The target is a Tubby C-terminal domain-containing protein from Staphylococcaceae, possibly a single domain of it.

Target sequence: MYKYRVYNKYSTKISQIENEQKECIGYIRKFYKNVLERVVDYVGNANLINRFEVLNSNQEVVFRAKRGNPFRWKKYHVEYYYKDETFEFEMIQKDFLKVTNITEFSFNGKNYSMEQTFGAWAELIDKESGKTIAKWKIKFVSPFYGNLEVLDEEYEEYRLFLLGIFHAYFYGK

The site combines a largely hydrophobic helical stretch, Val35 to Val43, with strand and loop residues from Arg5 to Lys13 and Ser142 to Tyr145. The binder is a helical, 79-residue minibinder.

Starting binder: QTAESLIAFIIFIFKGYVLSRAEYEENRDNYISAVEDGASEEEIDNAEDLMIESYQNAELIKNELIKQLIYFKEFLKSQ

Co-folded model of the target and the binder:
Amino acid sequence: MYKYRVYNKYSTKISQIENEQKECIGYIRKFYKNVLERVVDYVGNANLINRFEVLNSNQEVVFRAKRGNPFRWKKYHVEYYYKDETFEFEMIQKDFLKVTNITEFSFNGKNYSMEQTFGAWAELIDKESGKTIAKWKIKFVSPFYGNLEVLDEEYEEYRLFLLGIFHAYFYGK
Amino acid sequence: QTAESLIAFIIFIFKGYVLSRAEYEENRDNYISAVEDGASEEEIDNAEDLMIESYQNAELIKNELIKQLIYFKEFLKSQ
């Protein structure tokens, strides 16, 4: 189980990501390229600009996500840096009119579905096996905390990547 | 570059300042209420952090607005 504080929609304050022993394993934040992006986001009621990054315990960026065109279907551009490689993909909204918020993507040769029903844990599912790999939720009471649970031990080394995709897609707009 | 486009840009930034200032004022009021209501130390610290951050964000936008007003003044001198 990993836990981090979630600040308000305009905040660029860094959050420490903690394990069950309260050890810091990394960091997450929203950021803007410049002051003009901040202006645009205020005018757009935090619906127009979303950029997130996750850092390891050495404060090196390992993950970035950026909201696509805010006037089109929800999309996040993802970059993940792992062992001298850069993985890039997009998380695109699949089911706009259903009660379930769904995206699908391919990563490292496998296909995944990431889904949340209102009020439930969001889940990452291996599409071929049907196995739930991880789940994520924001606690409903202040102060707000994000919680990540990695269910498949083989994915524990990807915990910062998993936290990043859940946060960007389900907390981000 | 025209005077009309510069004025439109300045108005856009000013709108951003007004909205960021409103966020600060809301966060300030939330901080004050948390202290007066005897909220937990964690809740008060969080409210204070949000208040300070939103104040600083408004100041960044205000400084950008001032820069654009100075640029507009110099633009008018060059006409």
């Amino acid at each position: 189980m990993y836990k981090y504080r979630v600040y308000n929609k305009y905040s660029t304050k860094i959050s420490q990501i903690e394990n069950e022993q309260k050890e810091c394993i990394g960091y997450i934040r929203k950021f803007y390229k410049n002051v003009l992006e901040r202006v645009v986001d205020y005018v757009g009621n935090a619906n127009l600009i979303n950029r997130f990054e996750v850092l390891n315990s050495n404060q090196e960026v390992v993950f970035r996500a950026k909201r696509g065109n805010p006037f089109r279907w929800k999309k996040y551009h993802v970059e993940y840096y792992y062992k001298d490689e850069t993985f890039e993909f997009e998380m695109i909204q699949k089911d706009f009119l259903k009660v379930t918020n769904i995206t699908e993507f391919s990563f490292n040769g496998k296909n995944y579905s990431m889904e949340q029903t209102f009020g439930a844990w969001a889940e990452l599912i291996d599409k071929e096996s049907g196995k739930t790999i991880a789940k994520w939720k924001i606690k409903f009471v202040s102060p707000f905390y994000g919680n990540l649970e990695v269910l498949d031990e083989e994915y524990e080394e990807y915990r910062l990547f998993l936290l990043g995709i859940f946060h960007a897609y389900f907390y981000g707009k | 570059q025209t005077a009309e486009s510069l004025i439109a840009f300045i108005i856009f930034i000013f709108k951003g300042y007004v909205l960021s200032r409103a966020e600060y004022e809301e966060n300030r009021d939330n901080y004050i209420s948390a202290v007066e209501d005897g909220a937990s130390e964690e809740e008060i610290d969080n409210a204070e952090d949000l208040m300070i951050e939103s104040y600083q964000n408004a100041e960044l936008i205000k400084n950008e607005l001032i820069k654009q007003l100075i640029y507009f003044k110099e633009f008018l001198k060059s006409q």

Every structure and binding outcome here is computed rather than measured. Each mutant is made from, and compared with, the best design so far, called the reference. Replacements are always in the binder.

## Mutant 1: positions 9 and 23

Phe9, in the binder's first helix, rests against target Leu36. Binder Glu23 hydrogen-bonds to target Asn8 and Tyr42 and touches Tyr10. What happens with Phe9 to Asn and Glu23 to Arg?

Result: The pair is predicted to diminish binding sharply, and no reliable complex emerges. Lost hydrophobic contact or the charge reversal could be responsible.

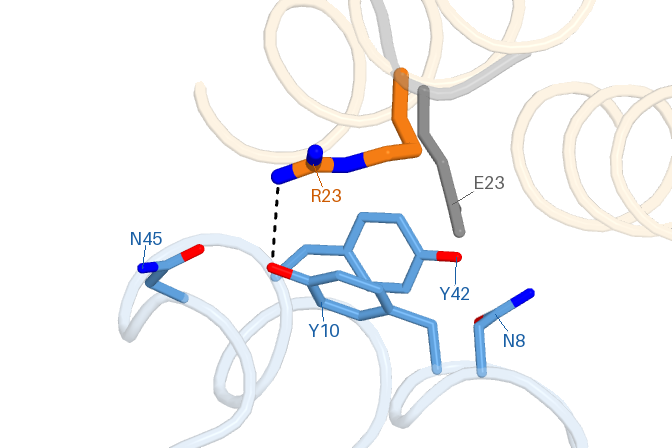
Glu23 to Arg near target Asn8, Tyr10, Tyr42 and Asn45, with the old side chain gray, the new one orange and target residues blue. Each close-up shows one of several predicted models, with close polar atoms joined by dashes; the description keeps to bonds found in a majority of the models.

## Mutant 2: position 19

Binder Leu19 lies against target Tyr42 and Val43. How does Leu19 to Asp fare?

Result: Predicted binding diminishes, and the binder's placement becomes uncertain. Trading hydrophobic contact for a charge may be costly in this particular design.

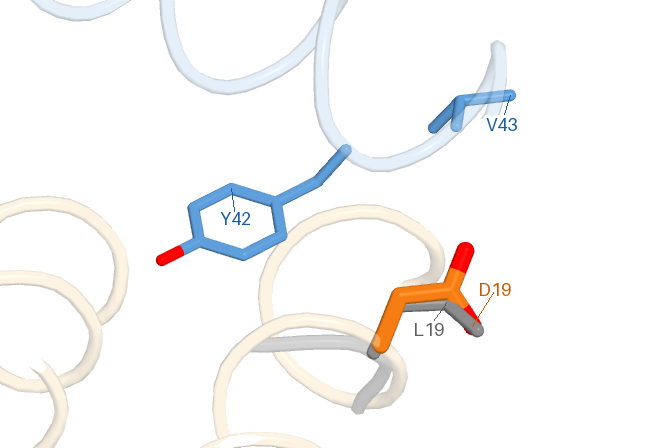
Leu19 to Asp beside target Tyr42 and Val43.

## Mutant 3: positions 16 and 50

Binder Gly16 grazes target Val39, Tyr42 and Val43, while Leu50, in the second helix, brushes target Tyr7 and Asn8. What follows from Gly16 to Asp with Leu50 to Gln?

Result: Binding is predicted to diminish greatly, with no dependable docking. Aspartate may crowd the target helix, though this pair cannot separate the two effects.

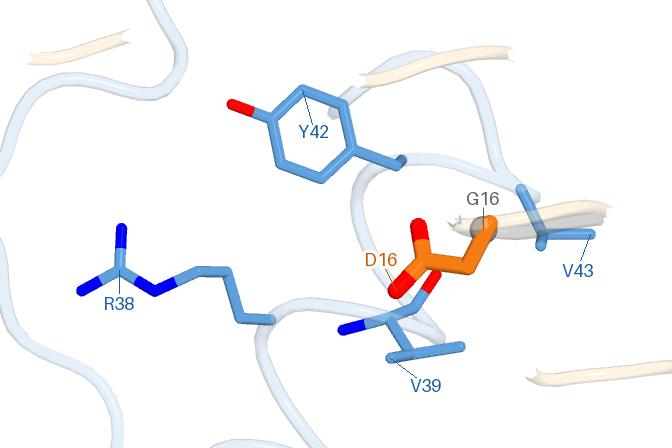
Gly16 to Asp, overlaid on the reference pose, with target Arg38, Val39, Tyr42 and Val43.

## Mutant 4: position 53

Binder Glu53 hydrogen-bonds to target Ser11 and the backbone of Thr12 and Lys13. Does shortening it, Glu53 to Asp, matter?

Result: Predicted binding holds about level, so the reference stays. Asp53 retains only the Ser11 bond, and binder Asp49 loses its salt bridge to target Lys13. Binder Asn46 gains contact with target Ser142 and Pro143, perhaps compensating.

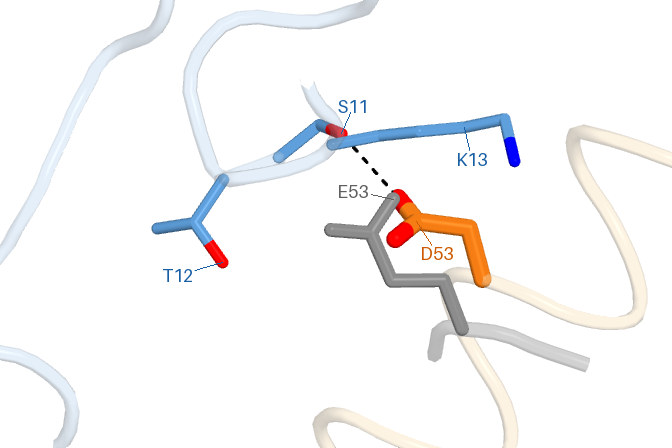
Glu53 to Asp beside target Ser11, Thr12 and Lys13.

## Mutant 5: positions 19 and 46

Binder Leu19 touches target Tyr42 and Val43, and binder Asn46 hydrogen-bonds to target Arg5. What do Leu19 to Met and Asn46 to Gln bring?

Result: Together they are predicted to boost binding, and this mutant becomes the reference. Met19 stays against Tyr42, while Gln46 meets target Pro143 and hydrogen-bonds to the Phe144 backbone. Binder Asp49 loses its salt bridge to target Lys13. Glutamine's longer reach may help, but neither replacement is tested alone.

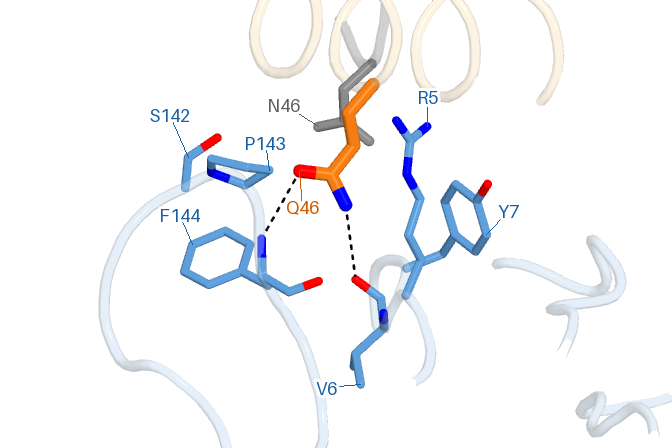
Asn46 to Gln among target Arg5, Val6, Tyr7, Ser142, Pro143 and Phe144.

## Mutant 6: positions 9 and 64

Binder Phe9 and Glu64 contact target Leu36 and Val35, respectively. What about Phe9 to Met with Glu64 to Pro?

Result: The prediction is for severely diminished binding, without a trustworthy pose. Proline lacks the backbone hydrogen that a helix needs and may distort the second helix, although Met9 could contribute.

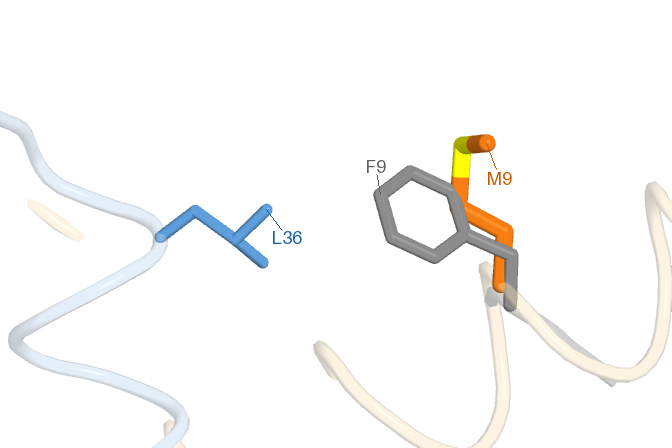
Phe9 to Met, overlaid on the reference pose, beside target Leu36.

## Mutant 7: position 42

In the reference, binder Glu42 forms a salt bridge with target Arg5, touches Pro143 and hydrogen-bonds to Tyr145. What does Glu42 to Arg do?

Result: The reversal is predicted to diminish binding. Arg42 keeps the Tyr145 bond but loses Arg5 and Pro143, and binder Asp49 leaves target Lys13. A positive charge near target Arg5 is probably unwelcome.

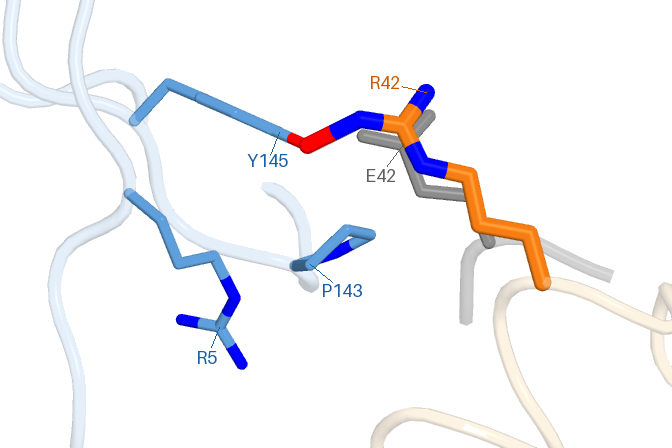
Glu42 to Arg near target Arg5, Pro143 and Tyr145.

## Mutant 8: positions 16 and 46

Binder Gly16 skims the target helix, and binder Gln46 contacts target Pro143 and the Phe144 backbone. How do Gly16 to Ala and Gln46 to Glu turn out?

Result: Modelled binding diminishes steeply, and the pose is unreliable. Even a methyl group may crowd position 16, or glutamate may fail to replace glutamine's hydrogen-bond donor.

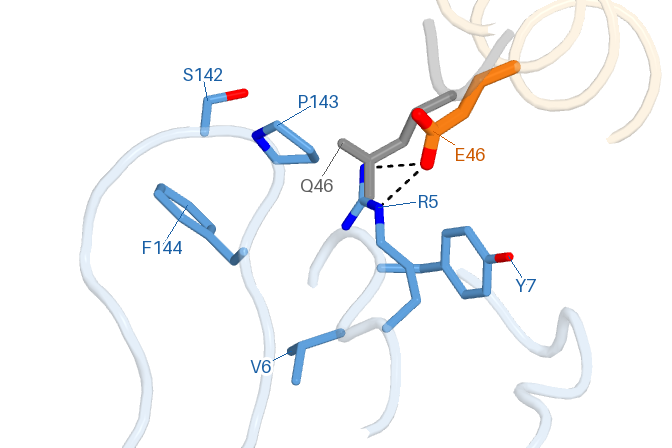
Gln46 to Glu among target Arg5, Val6, Tyr7, Ser142, Pro143 and Phe144.

## Mutant 9: position 50

Binder Leu50 now leans on target Tyr7. What comes of Leu50 to Asn?

Result: This replacement is predicted to boost binding and is carried forward. Asn50 hydrogen-bonds to target Arg5, which also gains a salt bridge with binder Asp49 and a bond to the backbone of binder Gln46. Binder Glu23 loses its hydrogen bonds, and Asp49 leaves target Lys13. A small amide seems to suit this polar patch better than leucine.

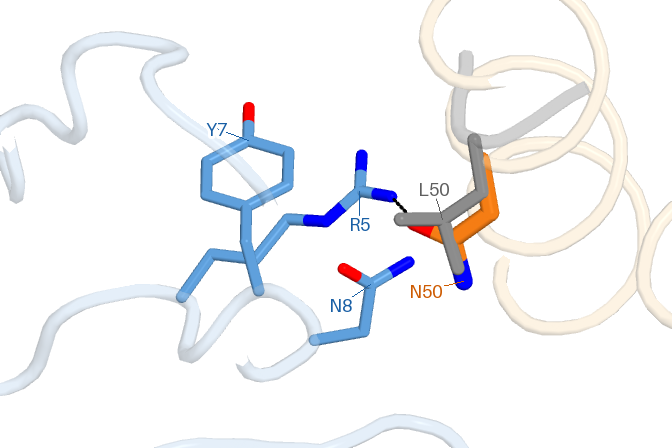
Leu50 to Asn beside target Arg5, Tyr7 and Asn8.

## Mutant 10: position 9

Binder Phe9 still covers target Leu36. What is the effect of Phe9 to Val?

Result: Little changes in predicted binding, and the reference stands. Val9 makes no lasting contact, but binder Ile13 now meets Leu36, possibly filling in. The ring appears dispensable here.

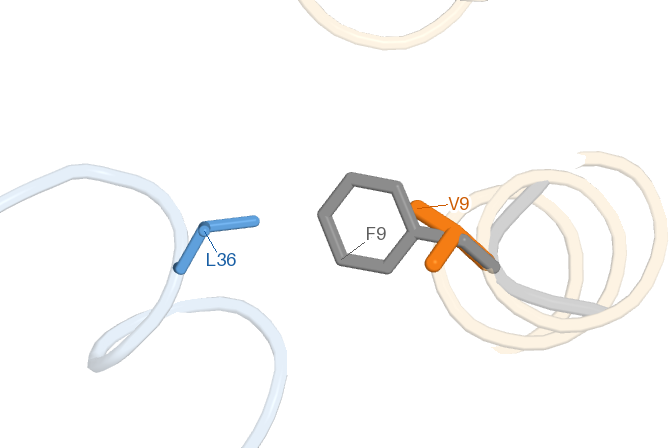
Phe9 to Val beside target Leu36.

## Mutant 11: position 43

Binder Glu43 sits against target Ser142 and Pro143. How does Glu43 to Leu compare?

Result: Binding is predicted to diminish. Leu43 touches the same residues, and binder Met19 gains target Val43. However, binder Gln46 loses its hydrogen bonds to target Arg5 and Phe144, and binder Glu42 no longer nestles against target Tyr145. Leucine may unsettle this polar network.

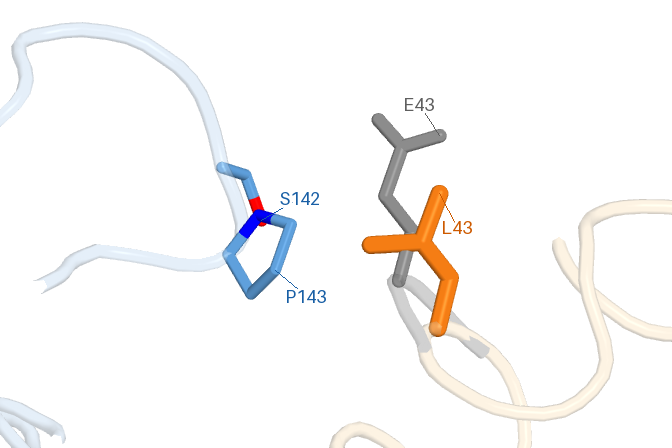
Glu43 to Leu beside target Ser142 and Pro143.

## Mutant 12: positions 23 and 53

Binder Glu23 touches target Tyr10 and Tyr42, while binder Glu53 hydrogen-bonds to target Ser11 and the Thr12 and Lys13 backbone. What do Glu23 to Phe and Glu53 to Asp yield?

Result: A boost in binding is predicted, and both replacements enter the reference. Phe23 lies against target Asn8, Tyr10 and Tyr42. Asp53 keeps the Ser11 bond and touches Lys13, and binder Asn50 switches from target Arg5 to Asn8. An aromatic ring plausibly suits the tyrosines, and Asp53 alone made little difference earlier, but Phe23 is not tested separately.

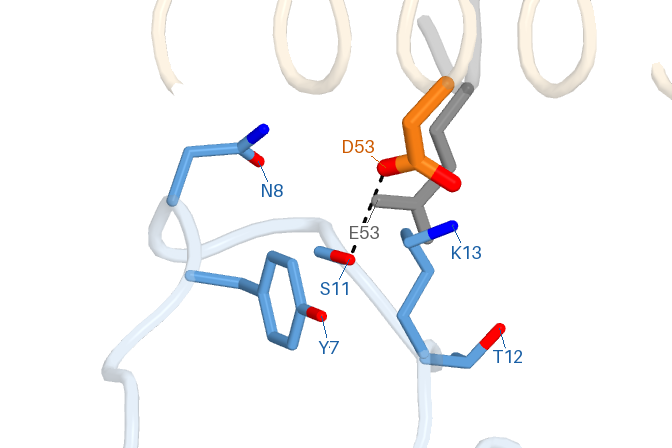
Glu53 to Asp near target Tyr7, Asn8, Ser11, Thr12 and Lys13.

## Mutant 13: position 3

Binder Ala3 has no consistent contact with the target. Does Ala3 to Val register?

Result: Predicted binding is essentially unchanged, and the replacement is not kept. Val3 also stays clear of the target, which probably explains this, although binder Asn50 sits less snugly against target Asn8.

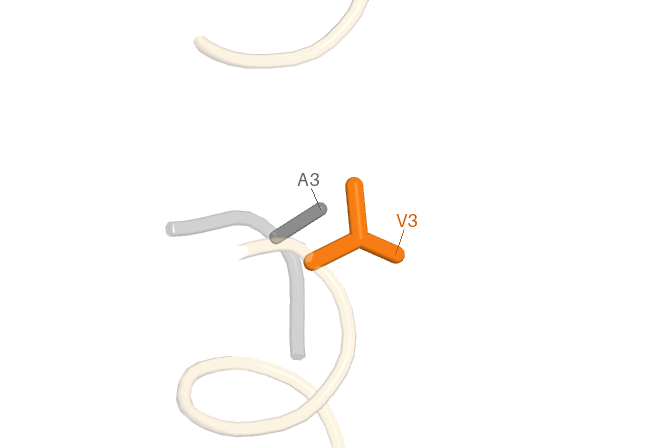
Ala3 to Val, with no target residue close enough to draw.

## Mutant 14: positions 19 and 37

Binder Met19 touches target Tyr42 and Asn45, while binder Asp37 has no regular target partner. What happens with Met19 to Asp and Asp37 to Asn?

Result: The pair leaves modelled binding much as it was and is not adopted. Asp19 still touches Tyr42, perhaps sufficiently, and Asn37 remains off the interface.

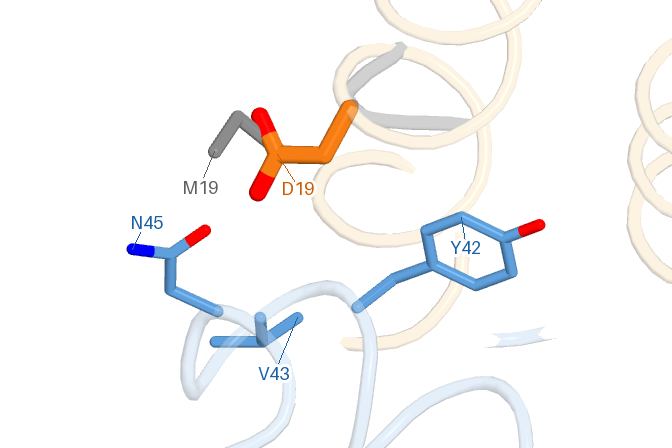
Met19 to Asp near target Tyr42, Val43 and Asn45.

## Mutant 15: position 19

With binder Met19 still against target Tyr42 and Asn45, what does Met19 to Asp do alone?

Result: No appreciable shift in binding is predicted, so Met19 stays. Asp19 retains Tyr42, and binder Ile13 takes over from Phe12 at target Leu36. Aspartate here set back the starting design, so the interface built since may depend less on this position.

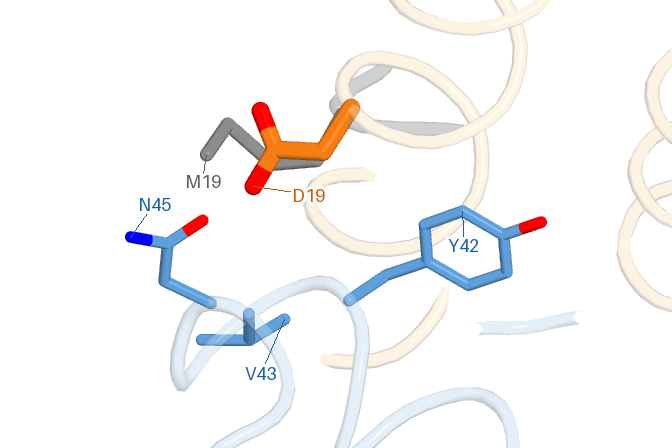
Met19 to Asp beside target Tyr42, Val43 and Asn45.

## Mutant 16: position 16

Binder Gly16 only just reaches target Val39, Tyr42 and Val43. How does Gly16 to Asp fare alone?

Result: It is predicted to diminish binding drastically, leaving no credible pose. Glycine probably lets the helices approach closely, whereas aspartate forces bulk and charge against a hydrophobic surface. This could also account for mutant 3.

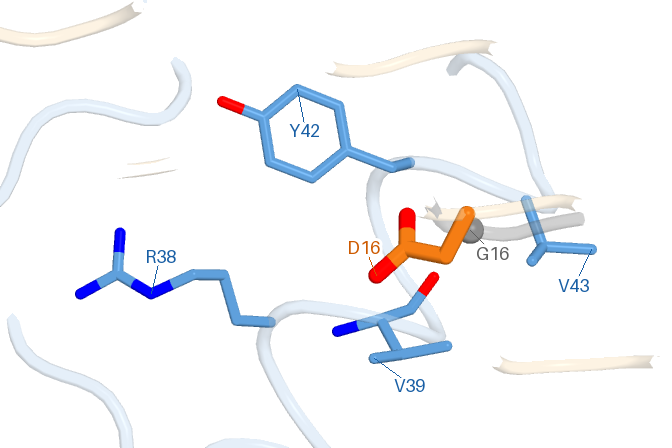
Gly16 to Asp, overlaid on the reference pose, with target Arg38, Val39, Tyr42 and Val43.

## The best design and what the target wants

Mutant 12 is the best overall, with a confidently modelled interface and far better predicted binding than the start. It carries Leu19 to Met, Glu23 to Phe, Asn46 to Gln, Leu50 to Asn and Glu53 to Asp.

Final binder: QTAESLIAFIIFIFKGYVMSRAFYEENRDNYISAVEDGASEEEIDQAEDNMIDSYQNAELIKNELIKQLIYFKEFLKSQ

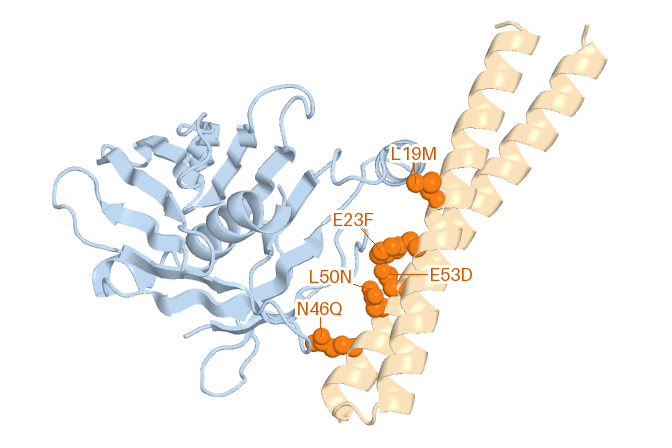
The final complex, with the target pale blue, the binder pale orange and side chains that differ from the start as orange spheres.

Along the target helix, the predictions favor close hydrophobic contact, with glycine at binder position 16. Binder Phe12 covers target Leu36, Val39, Val40 and Val43, and binder Asn57 and Ile61 meet target Arg38, though these three binder positions are untested. Phe23, favored together with Asp53, lies against the target's tyrosines. Position 9 tolerates valine, and position 19 accepts aspartate in the improved design.

Toward the target's strands and loops, the predictions favor polar and acidic binder residues: Glu42 at target Tyr145, Glu43 at Ser142 and Pro143, Gln46 at the Phe144 backbone, Asp49 at Arg5, Asn50 at Asn8, and either acid at position 53 by Ser11.

They argue against aspartate at binder position 16, arginine at 42 and leucine at 43. Ala16, Glu46, Asn9, Met9, Arg23, Gln50 and Pro64 appear only in unfavorable pairs, so their individual effects remain uncertain.